# Editing an antibody against hemerythrin

The target is a hemerythrin from Acidobacteriota: MALITWDARLETGHPTIDEQHKALIDAYNALHYAMKQGKGKDELHKVLSFLADYTVSHFRMEEDLMAAHAYAGAQRHKELHADLVAKVTDLVHKLNSGQAMLTLQVMDFLEGWLVEHIQGEDYRLAQALRA

The starting antibody Fv, heavy and light chains: VH: QVQLQQSAAELARPGASVKMSCKASGYNFTIHKMHWIKQRPGQGLEWIGYIRPGLGRIEYNQKFRDKTTLTADKSSSTAYMQLSSLTSEDSAVYYCARYASFFDNSSYWGQGTLVTVSA VL: QAVVTQESALTTSPGETVTLTCRSSTGAVGDDNYANWVQEKPDHLFTGLIGGDLNRVPGVPARFSGSLIGDKAALTITGAQTEDEAIYFCALSSLDDWVFGGGTKLTVL

Predicted starting complex, target first:
């Protein structure tokens, strides 16, 4: 039932980053499953808010790592984080005010973004941290 | 500038296989689904399937599941479609396309690859 | 399997407003699916017009707009031009599949 199965293709090699990525994927899969099961609006909003809050926390942890190591890719990486956070924050505000509905197209976008970010940007960060 | 550049036309005999390509540029190939569409003369458009290049997730229209194989190469930003066991019903123009999504309203189509199957 | 239904043909005149519709056999458009609109011009020239969020694809003229009207998706051309003579396909997308309508041939006389 999980849309994204955790496996070696998602491993960056950094223990903390990988632990948090696994938790992000578990939260994403839980939200998607809840949508497919027709859970009520209040339940979906709670799960989405948890995912959004965890995403912000995870990005802060990565940005702290980037700063501590003077990571050369930090500016671009932070821009990608900020862009996603802005999109998700706007969506959550619209959901809370009744101006939007959570849809499978939103989840489809998040799947693509999350996987690419883990395999690309976060992988490069993890490799730089080991050097 | 976003571009989807497809491979040249194919002429094949019944029972053979062909593999066509769709090279993407100007956007993040890994994030977005790449769709494949069939158009026969006088027939509308048929959705064949898509591939999402990240983890290589593929969905097929059931009609095409035994006919087609979708793959992608992230390093070259190229998607591929192989058609097998060709018959005259496979003669068509085949398109790759990236459709607009919820947070990204860009939509682009390749120029098409003509496949002609003749005895 | 869903069947997507469009008008087979419509005729309009330059300057007029015309609305094309797209209906799903399985329910209202917008609940579990979204419509994308694509224009086909001669020589198999396909151009995306309207995305699943009803926004115009970048570069598409402002006279094209997407909406939901009742249970259907709609493509409205406000102030049609002779160059808008084309076939317009609606594609309804869900997470795991897409279904095309039969296309609407628009004639501008």
């Amino acid at each position: 039932m999980a849309l994204i199965t955790w496996d070696a293709r998602l491993e960056t090699g950094h223990p903390t980053i990988d632990e948090q990525h696994k938790a992000l994927i578990d939260a994403y899969n839980a939200l998607h499953y809840a949508m497919k099961q027709g859970k009520g609006k209040d339940e979906l909003h709670k799960v989405l808010s948890f995912l959004a809050d965890y995403t912000v926390s995870h990005f802060r942890m990565e940005e702290d790592l980037m700063a501590a190591h003077a990571y050369a890719g930090a500016q671009r990486h932070k821009e990608l984080h900020a862009d996603l956070v802005a999109k998700v924050t706007d969506l959550v505000h619209k959901l809370n005010s009744g101006q939007a509905m959570l849809t499978l197209q939103v989840m489809d976008f998040l799947e693509g973004w999350l996987v690419e970010h883990i395999q690309g940007e976060d992988y490069r960060l993890a490799q730089a941290l080991r050097a | 500038q976003v571009q989807l550049q497809q491979s040249a036309a194919e002429l094949a005999r019944p029972g053979a296989s062909v593999k066509m390509s769709c090279k993407a540029s100007g956007y993040n190939f890994t994030i977005h689904k790449m769709h494949w569409i069939k158009q026969r003369p006088g027939q509308g458009l048929e959705w064949i399937g898509y591939i999402r290049p990240g983890l290589g997730r593929i969905e097929y229209n059931q009609k095409f599941r035994d006919k087609t194989t979708l793959t992608a190469d992230k390093s070259s930003s190229t998607a591929y479609m192989q058609l097998s066991s060709l018959t005259s019903e496979d003669s068509a123009v085949y398109y790759c396309a990236r459709y607009a999504s919820f947070f990204d309203n860009s939509s682009y189509w390749g120029q098409g690859t003509l496949v002609t199957v003749s005895a | 399997q869903a069947v997507v239904t469009q008008e087979s043909a419509l005729t309009t005149s330059p300057g007029e407003t015309v609305t094309l519709t797209c209906r799903s056999s399985t329910g209202a458009v917008g609940d579990d699916n979204y419509a994308n609109w694509v224009q086909e011009k001669p020589d198999h020239l396909f151009t995306g017009l309207i995305g699943g969020d009803l926004n115009r694809v970048p570069g598409v003229p402002a006279r094209f707009s997407g909406s939901l009207i009742g249970d259907k998706a709609a493509l409205t051309i406000t102030g049609a031009q002779t160059e808008d003579e084309a076939i317009y396909f609606c594609a309804l997308s869900s997470l795991d599949d897409w279904v095309f309508g039969g296309g609407t041939k628009l004639t501008v006389l």

Numbering runs sequentially along each chain, with no antibody scheme. Antibody residues are marked heavy or light, and all others belong to the target.

The site is mostly helical. At the start, the heavy loops lie along the stretch from Q105 to E116 and also reach R9, L10 and K87, while the light chain meets H32, L104, Q105 and D108. Every structure and outcome here is computed, and none has been tested experimentally. We compare each mutant with the best design so far, the reference.

## 1. Heavy F102K

Heavy F102K is predicted to destabilize the complex. The phenylalanine, in CDR-H3, rests against Q105 and V106, and with lysine the binder cannot be placed reliably. A flexible, charged chain is probably a poor substitute for a ring beside valine.

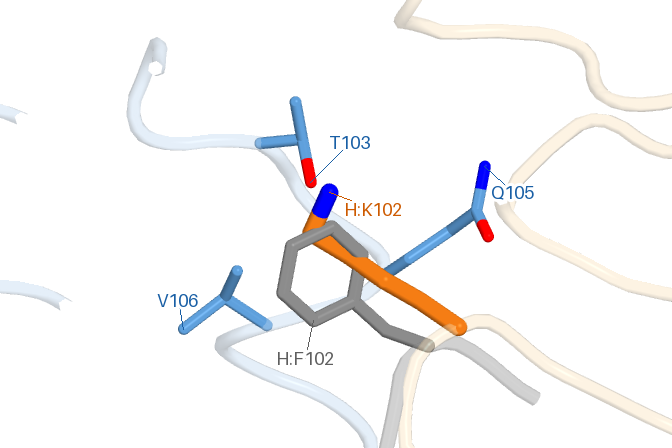
Heavy F102K near T103, Q105 and V106, with the old side chain gray, the new one orange and target residues blue. Throughout, dashed lines are the polar contacts of just the one model drawn; the discussion ignores those that don't recur across predictions.

## 2. Light N33H, S94G and L95N

For light N33H, S94G and L95N together, the predicted effect is positive. Light 33 and 94 make no lasting contact before or after. In CDR-L3, the leucine sits against H32, L104 and D108, whereas asparagine only grazes K36 and L104. A polar residue may suit this partly charged area, though the contacts do not explain the gain. This mutant becomes the reference.

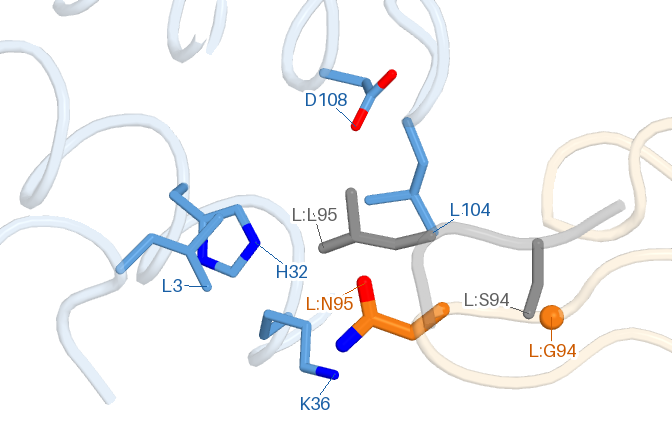
Light L95N and S94G near H32, K36, L104 and D108.

## 3. Heavy R57K and F103G, light G30Y

Heavy R57K and F103G with light G30Y are predicted to stabilize the complex greatly. The lysine keeps the salt bridge to E111 and adds a hydrogen bond to the M1 backbone, while light Y30 has no steady contact. Glycine gives up the packing of heavy F103 on K87 and F109, and neighboring heavy F102 takes it over. Perhaps one ring settles here better than two, but no edit is tested alone. All three carry forward.

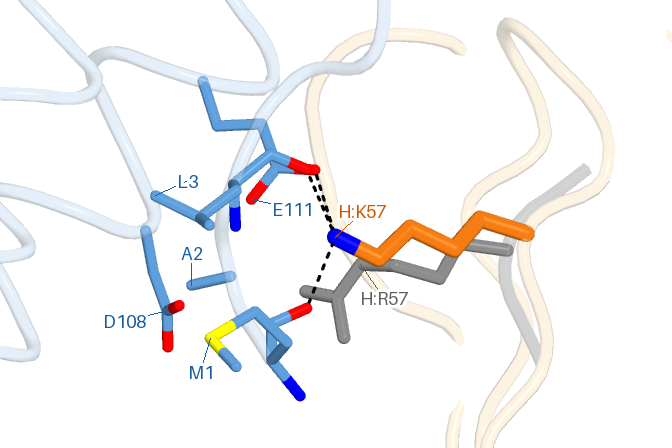
Heavy R57K near M1, D108 and E111.

## 4. Heavy I31Y, G54S and K57S

With heavy I31Y, G54S and K57S, the predicted effect is strongly negative. In the reference, heavy I31 nestles among F109, G112, W113 and E116, heavy G54 skims V115 and Q119, and heavy K57 pairs with E111. The mutant has no dependable pose. Crowding and the lost charge are both plausible causes.

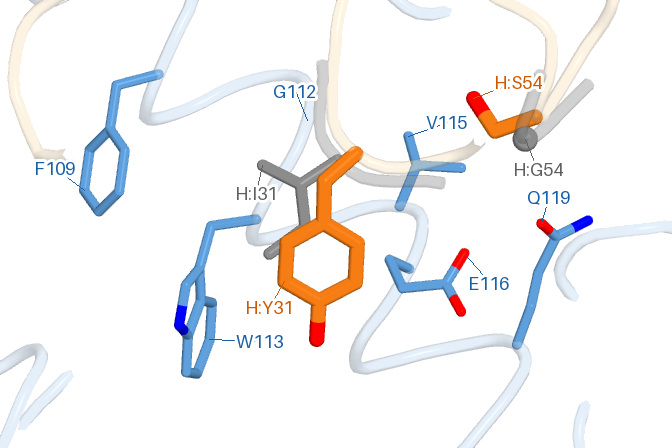
Heavy I31Y and G54S near F109, G112, W113, V115, E116 and Q119.

## 5. Light D31N, Y34I and D53E

Light D31N, Y34I and D53E leave predicted stability about the same. Light 31 lets go of M101, light 34 keeps Q105 but loses L104, and light 53 shifts its faint contact from Q105 to M101 and T103. This edge seems to tolerate some change. We keep the reference.

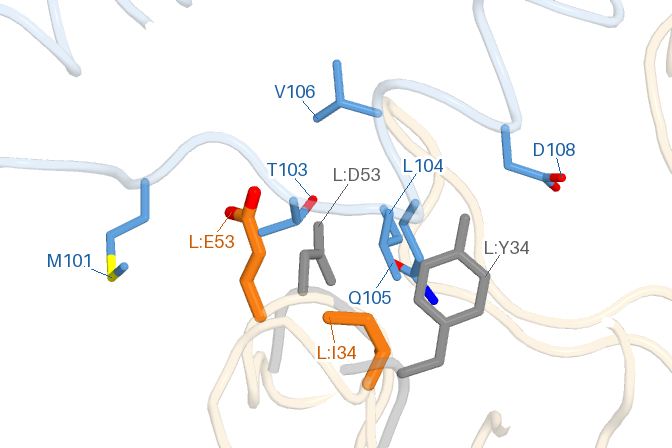
Light Y34I and D53E near M101, T103, L104 and Q105.

## 6. Heavy G103Y, light D53G and D96E

Combining heavy G103Y with light D53G and D96E is predicted to destabilize the complex sharply. The tyrosine lies on F109 and hydrogen-bonds to D90 and the K87 backbone. However, light 96 loses its bond to the M1 backbone and light 53 its brush with Q105. CDR-H1 also sheds packing on F109 and E116, while CDR-H2 gains contacts. The new ring may shift the binder at the expense of its existing fit.

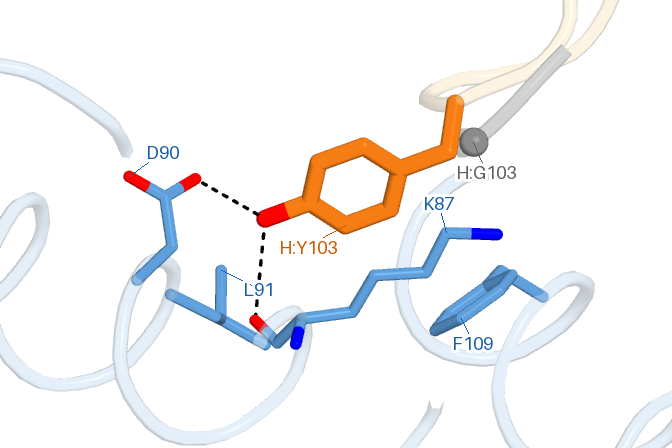
Heavy G103Y near K87, D90, L91 and F109.

## 7. Heavy F102R

The predicted effect of heavy F102R is strongly negative. The phenylalanine now lies against K87, V106 and F109, and arginine leaves the pose uncertain. As with lysine, a positive charge probably sits badly on this largely nonpolar patch, particularly beside K87.

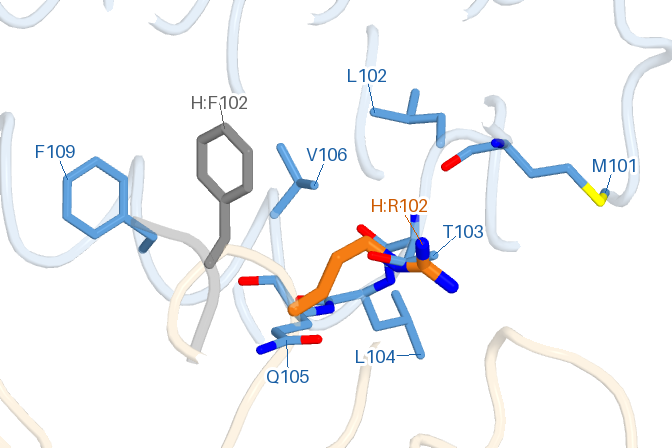
Heavy F102R, overlaid on the earlier design's pose, near Q105, V106 and F109.

## 8. Heavy G54A

Heavy G54A is predicted to destabilize the complex markedly. Both residues just brush V115 and Q119, yet the surroundings change. Heavy N28 loses packing on E116, heavy R52 trades packing on E111 for G112, and framework heavy K74 loses its hydrogen bond to Q119. CDR-H2 may need a backbone shape or a close approach that only glycine allows.

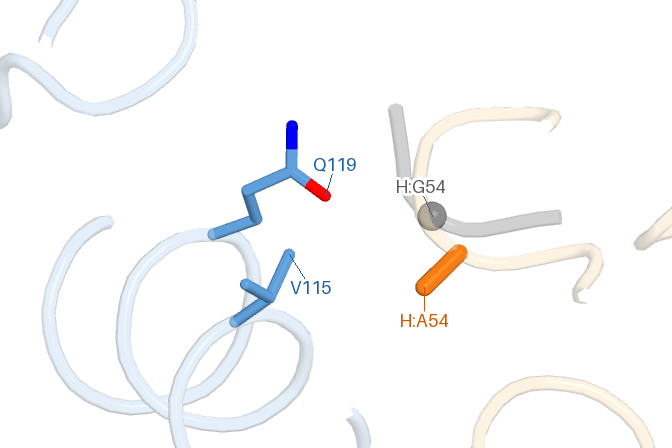
Heavy G54A beside V115 and Q119.

## 9. Light W98S

Light W98S is predicted to stabilize the complex substantially. Neither residue holds a contact with the target, but light Y30 now settles onto M101 and T103, and framework light L68 onto M101. Removing a bulky ring from CDR-L3 may let the light chain lean toward that target loop. This is our new reference.

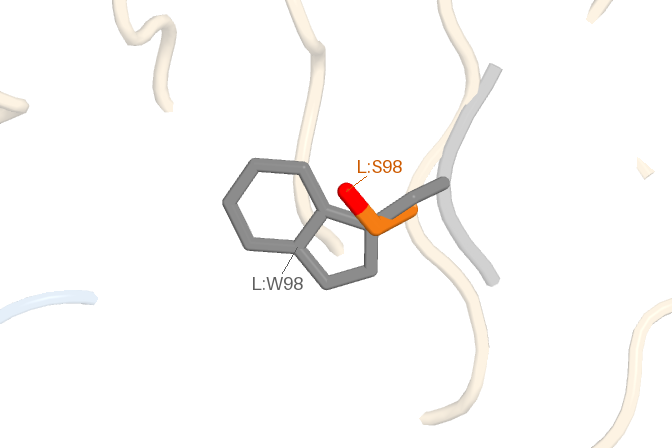
Light W98S, with no target residue close enough to draw.

## 10. Heavy G54N, light H33I and Y34S

For heavy G54N with light H33I and Y34S, the predicted effect is very negative. In this reference, light Y34 covers L104, Q105 and D108 and hydrogen-bonds to D108. Serine reaches only Q105, with a hydrogen bond, and light 33 loses its slight touch on L104. Heavy N54 presses on V115, while CDR-H1 loses packing on F109 and E116 despite a new hydrogen bond to the latter. Since alanine alone was costly at heavy 54, replacing that glycine probably contributes.

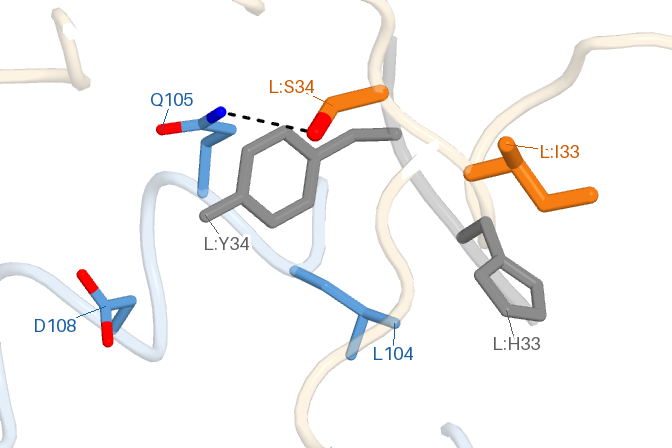
Light Y34S and H33I near L104, Q105 and D108.

## 11. Light Y30I

Light Y30I is predicted to destabilize the complex. Tyrosine spans M101 and T103, but isoleucine reaches only M101. Being hydrophobic is apparently not enough, and the ring's length and breadth seem to matter.

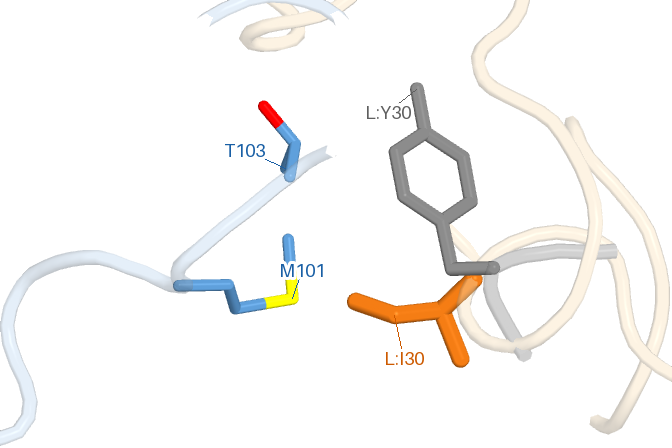
Light Y30I beside M101 and T103.

## 12. Heavy L55P and F102M, light G52I

Heavy L55P, heavy F102M and light G52I have a strongly negative predicted effect. In the reference, heavy L55 contacts R9, L10 and V115 and bonds to R9 through its backbone. Heavy F102 fills the space by K87, L91, V106 and F109, and light G52 skims T103 and Q105. No reliable pose emerges for the mutant. Proline constrains the backbone, methionine lacks a flat face and isoleucine adds bulk, so any could be responsible.

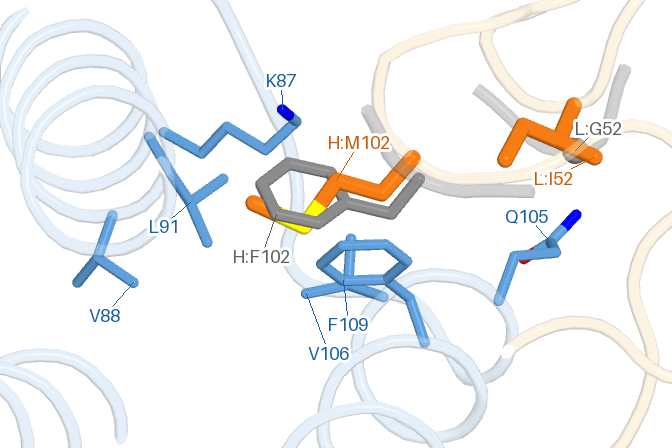
Heavy F102M and light G52I near K87, L91, Q105, V106 and F109.

## 13. Heavy I31R

Heavy I31R is predicted to destabilize the complex severely. Arginine retains G112 and W113 but loses F109 and E116, and forms no salt bridge with that glutamate. Heavy T30, H32 and K74 lose contacts too. The hollow over G112 seems to prefer a compact hydrophobic side chain.

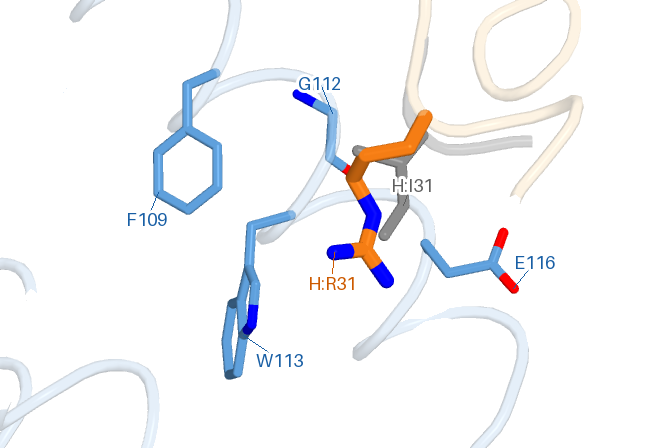
Heavy I31R near F109, G112, W113 and E116.

## 14. Heavy I31T and L55Y, light Y34T

With heavy I31T, heavy L55Y and light Y34T, the predicted effect is heavily negative. Heavy T31 retains only E116, and its neighbors lose packing. Heavy Y55 keeps V115 and bonds to E111, but abandons R9 and L10. Light T34 loses D108 and merely grazes T103, L104 and Q105. The new hydrogen bond apparently cannot offset these losses.

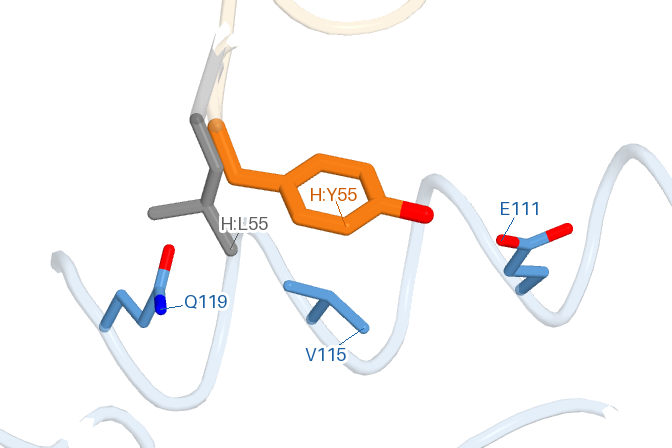
Heavy L55Y near E111, V115 and Q119, with the old binder overlaid on the new pose.

## 15. Light D53N

Light D53N is predicted to destabilize the complex considerably. The aspartate, in CDR-L2, only brushes Q105, and asparagine makes no lasting contact. Elsewhere, heavy F102 loses L91, light Y30 loses T103 and light L68 loses M101. The charge may help position the loops, but the local contacts do not explain so large an effect.

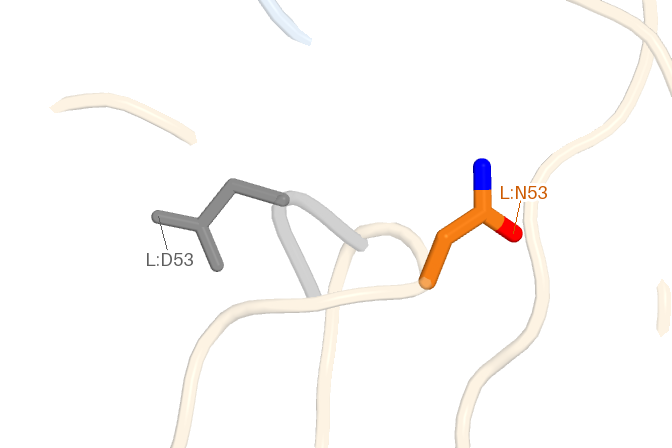
Light D53N, with the old binder overlaid on the new pose and no target residue close enough to draw.

## 16. Heavy R52H and S101I, light D32N

Together, heavy R52H, heavy S101I and light D32N are predicted to destabilize the complex greatly. Heavy R52 forms salt bridges with D108 and E111 and bonds to the D108 backbone, while the other two residues touch the target only faintly. The mutant's pose is unresolved. Histidine, shorter and mostly neutral, is the likeliest cause, though it is not tested alone.

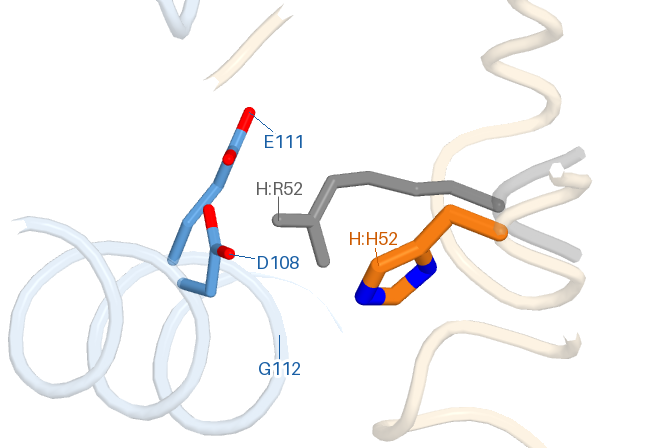
Heavy R52H near D108, E111 and G112.

## 17. Heavy L55M and F102R, light G52E

The predicted effect of heavy L55M and F102R with light G52E is strongly negative. These edits replace the leucine against R9, L10 and V115, the ring against L91, V106 and F109, and the glycine near T103 and Q105. The binder has no trustworthy placement. Heavy F102R did the same alone in an earlier reference, so it may be sufficient here.

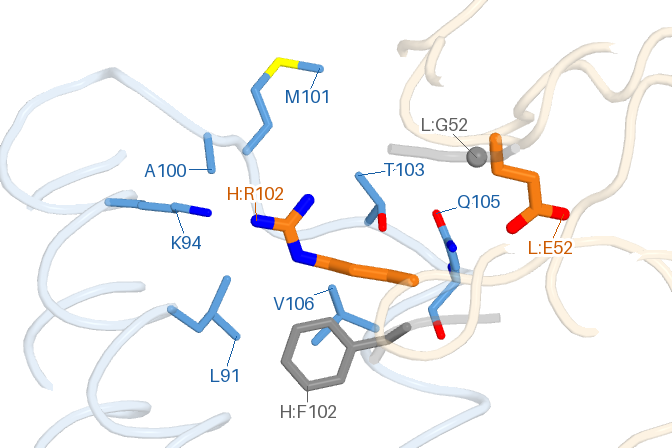
Heavy F102R and light G52E near L91, T103, Q105 and V106.

## What this target wants

The best design is mutant 9, carrying heavy R57K and F103G and light G30Y, N33H, S94G, L95N and W98S. Its modelled interface is confident, and its predicted stability is far above that of the start.

Its sequence: VH: QVQLQQSAAELARPGASVKMSCKASGYNFTIHKMHWIKQRPGQGLEWIGYIRPGLGKIEYNQKFRDKTTLTADKSSSTAYMQLSSLTSEDSAVYYCARYASFGDNSSYWGQGTLVTVSA VL: QAVVTQESALTTSPGETVTLTCRSSTGAVYDDHYANWVQEKPDHLFTGLIGGDLNRVPGVPARFSGSLIGDKAALTITGAQTEDEAIYFCALSGNDDSVFGGGTKLTVL

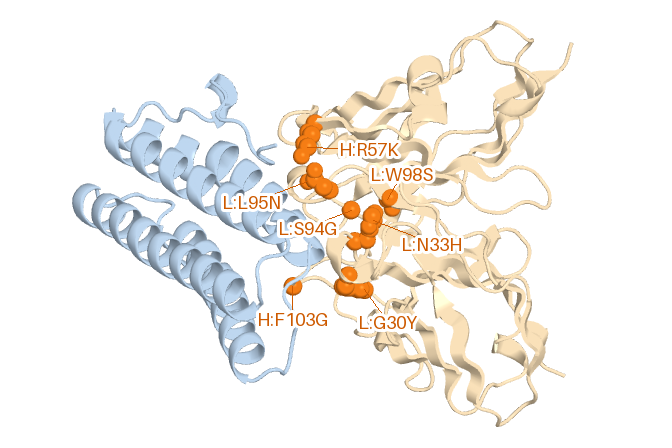
The final complex, with the target pale blue, the binder pale orange and side chains that differ from the start as orange spheres.

The predictions favor nonpolar side chains that fit closely: an aromatic ring at heavy 102 against L91, V106 and F109, and isoleucine at heavy 31 over G112. Leucine at heavy 55 covers L10 and V115, and the acidic D108 and E111 are met by positive charges at heavy 33, 52 and 57, although no single edit isolates these roles.

On the light chain, they favor tyrosine at 30 across M101 and T103, aspartate over asparagine at 53, and serine over tryptophan at 98. Light N95 hydrogen-bonds to H32 and light Y34 to D108, but the need for that tyrosine is less certain, since one mutant replaced it with little change.

The predictions argue against positive charge at heavy 31 or 102, against replacing glycine at heavy 54 and, more tentatively, against a second ring at heavy 103. They favor preserving the fit of the whole interface over adding a hydrogen bond at its expense.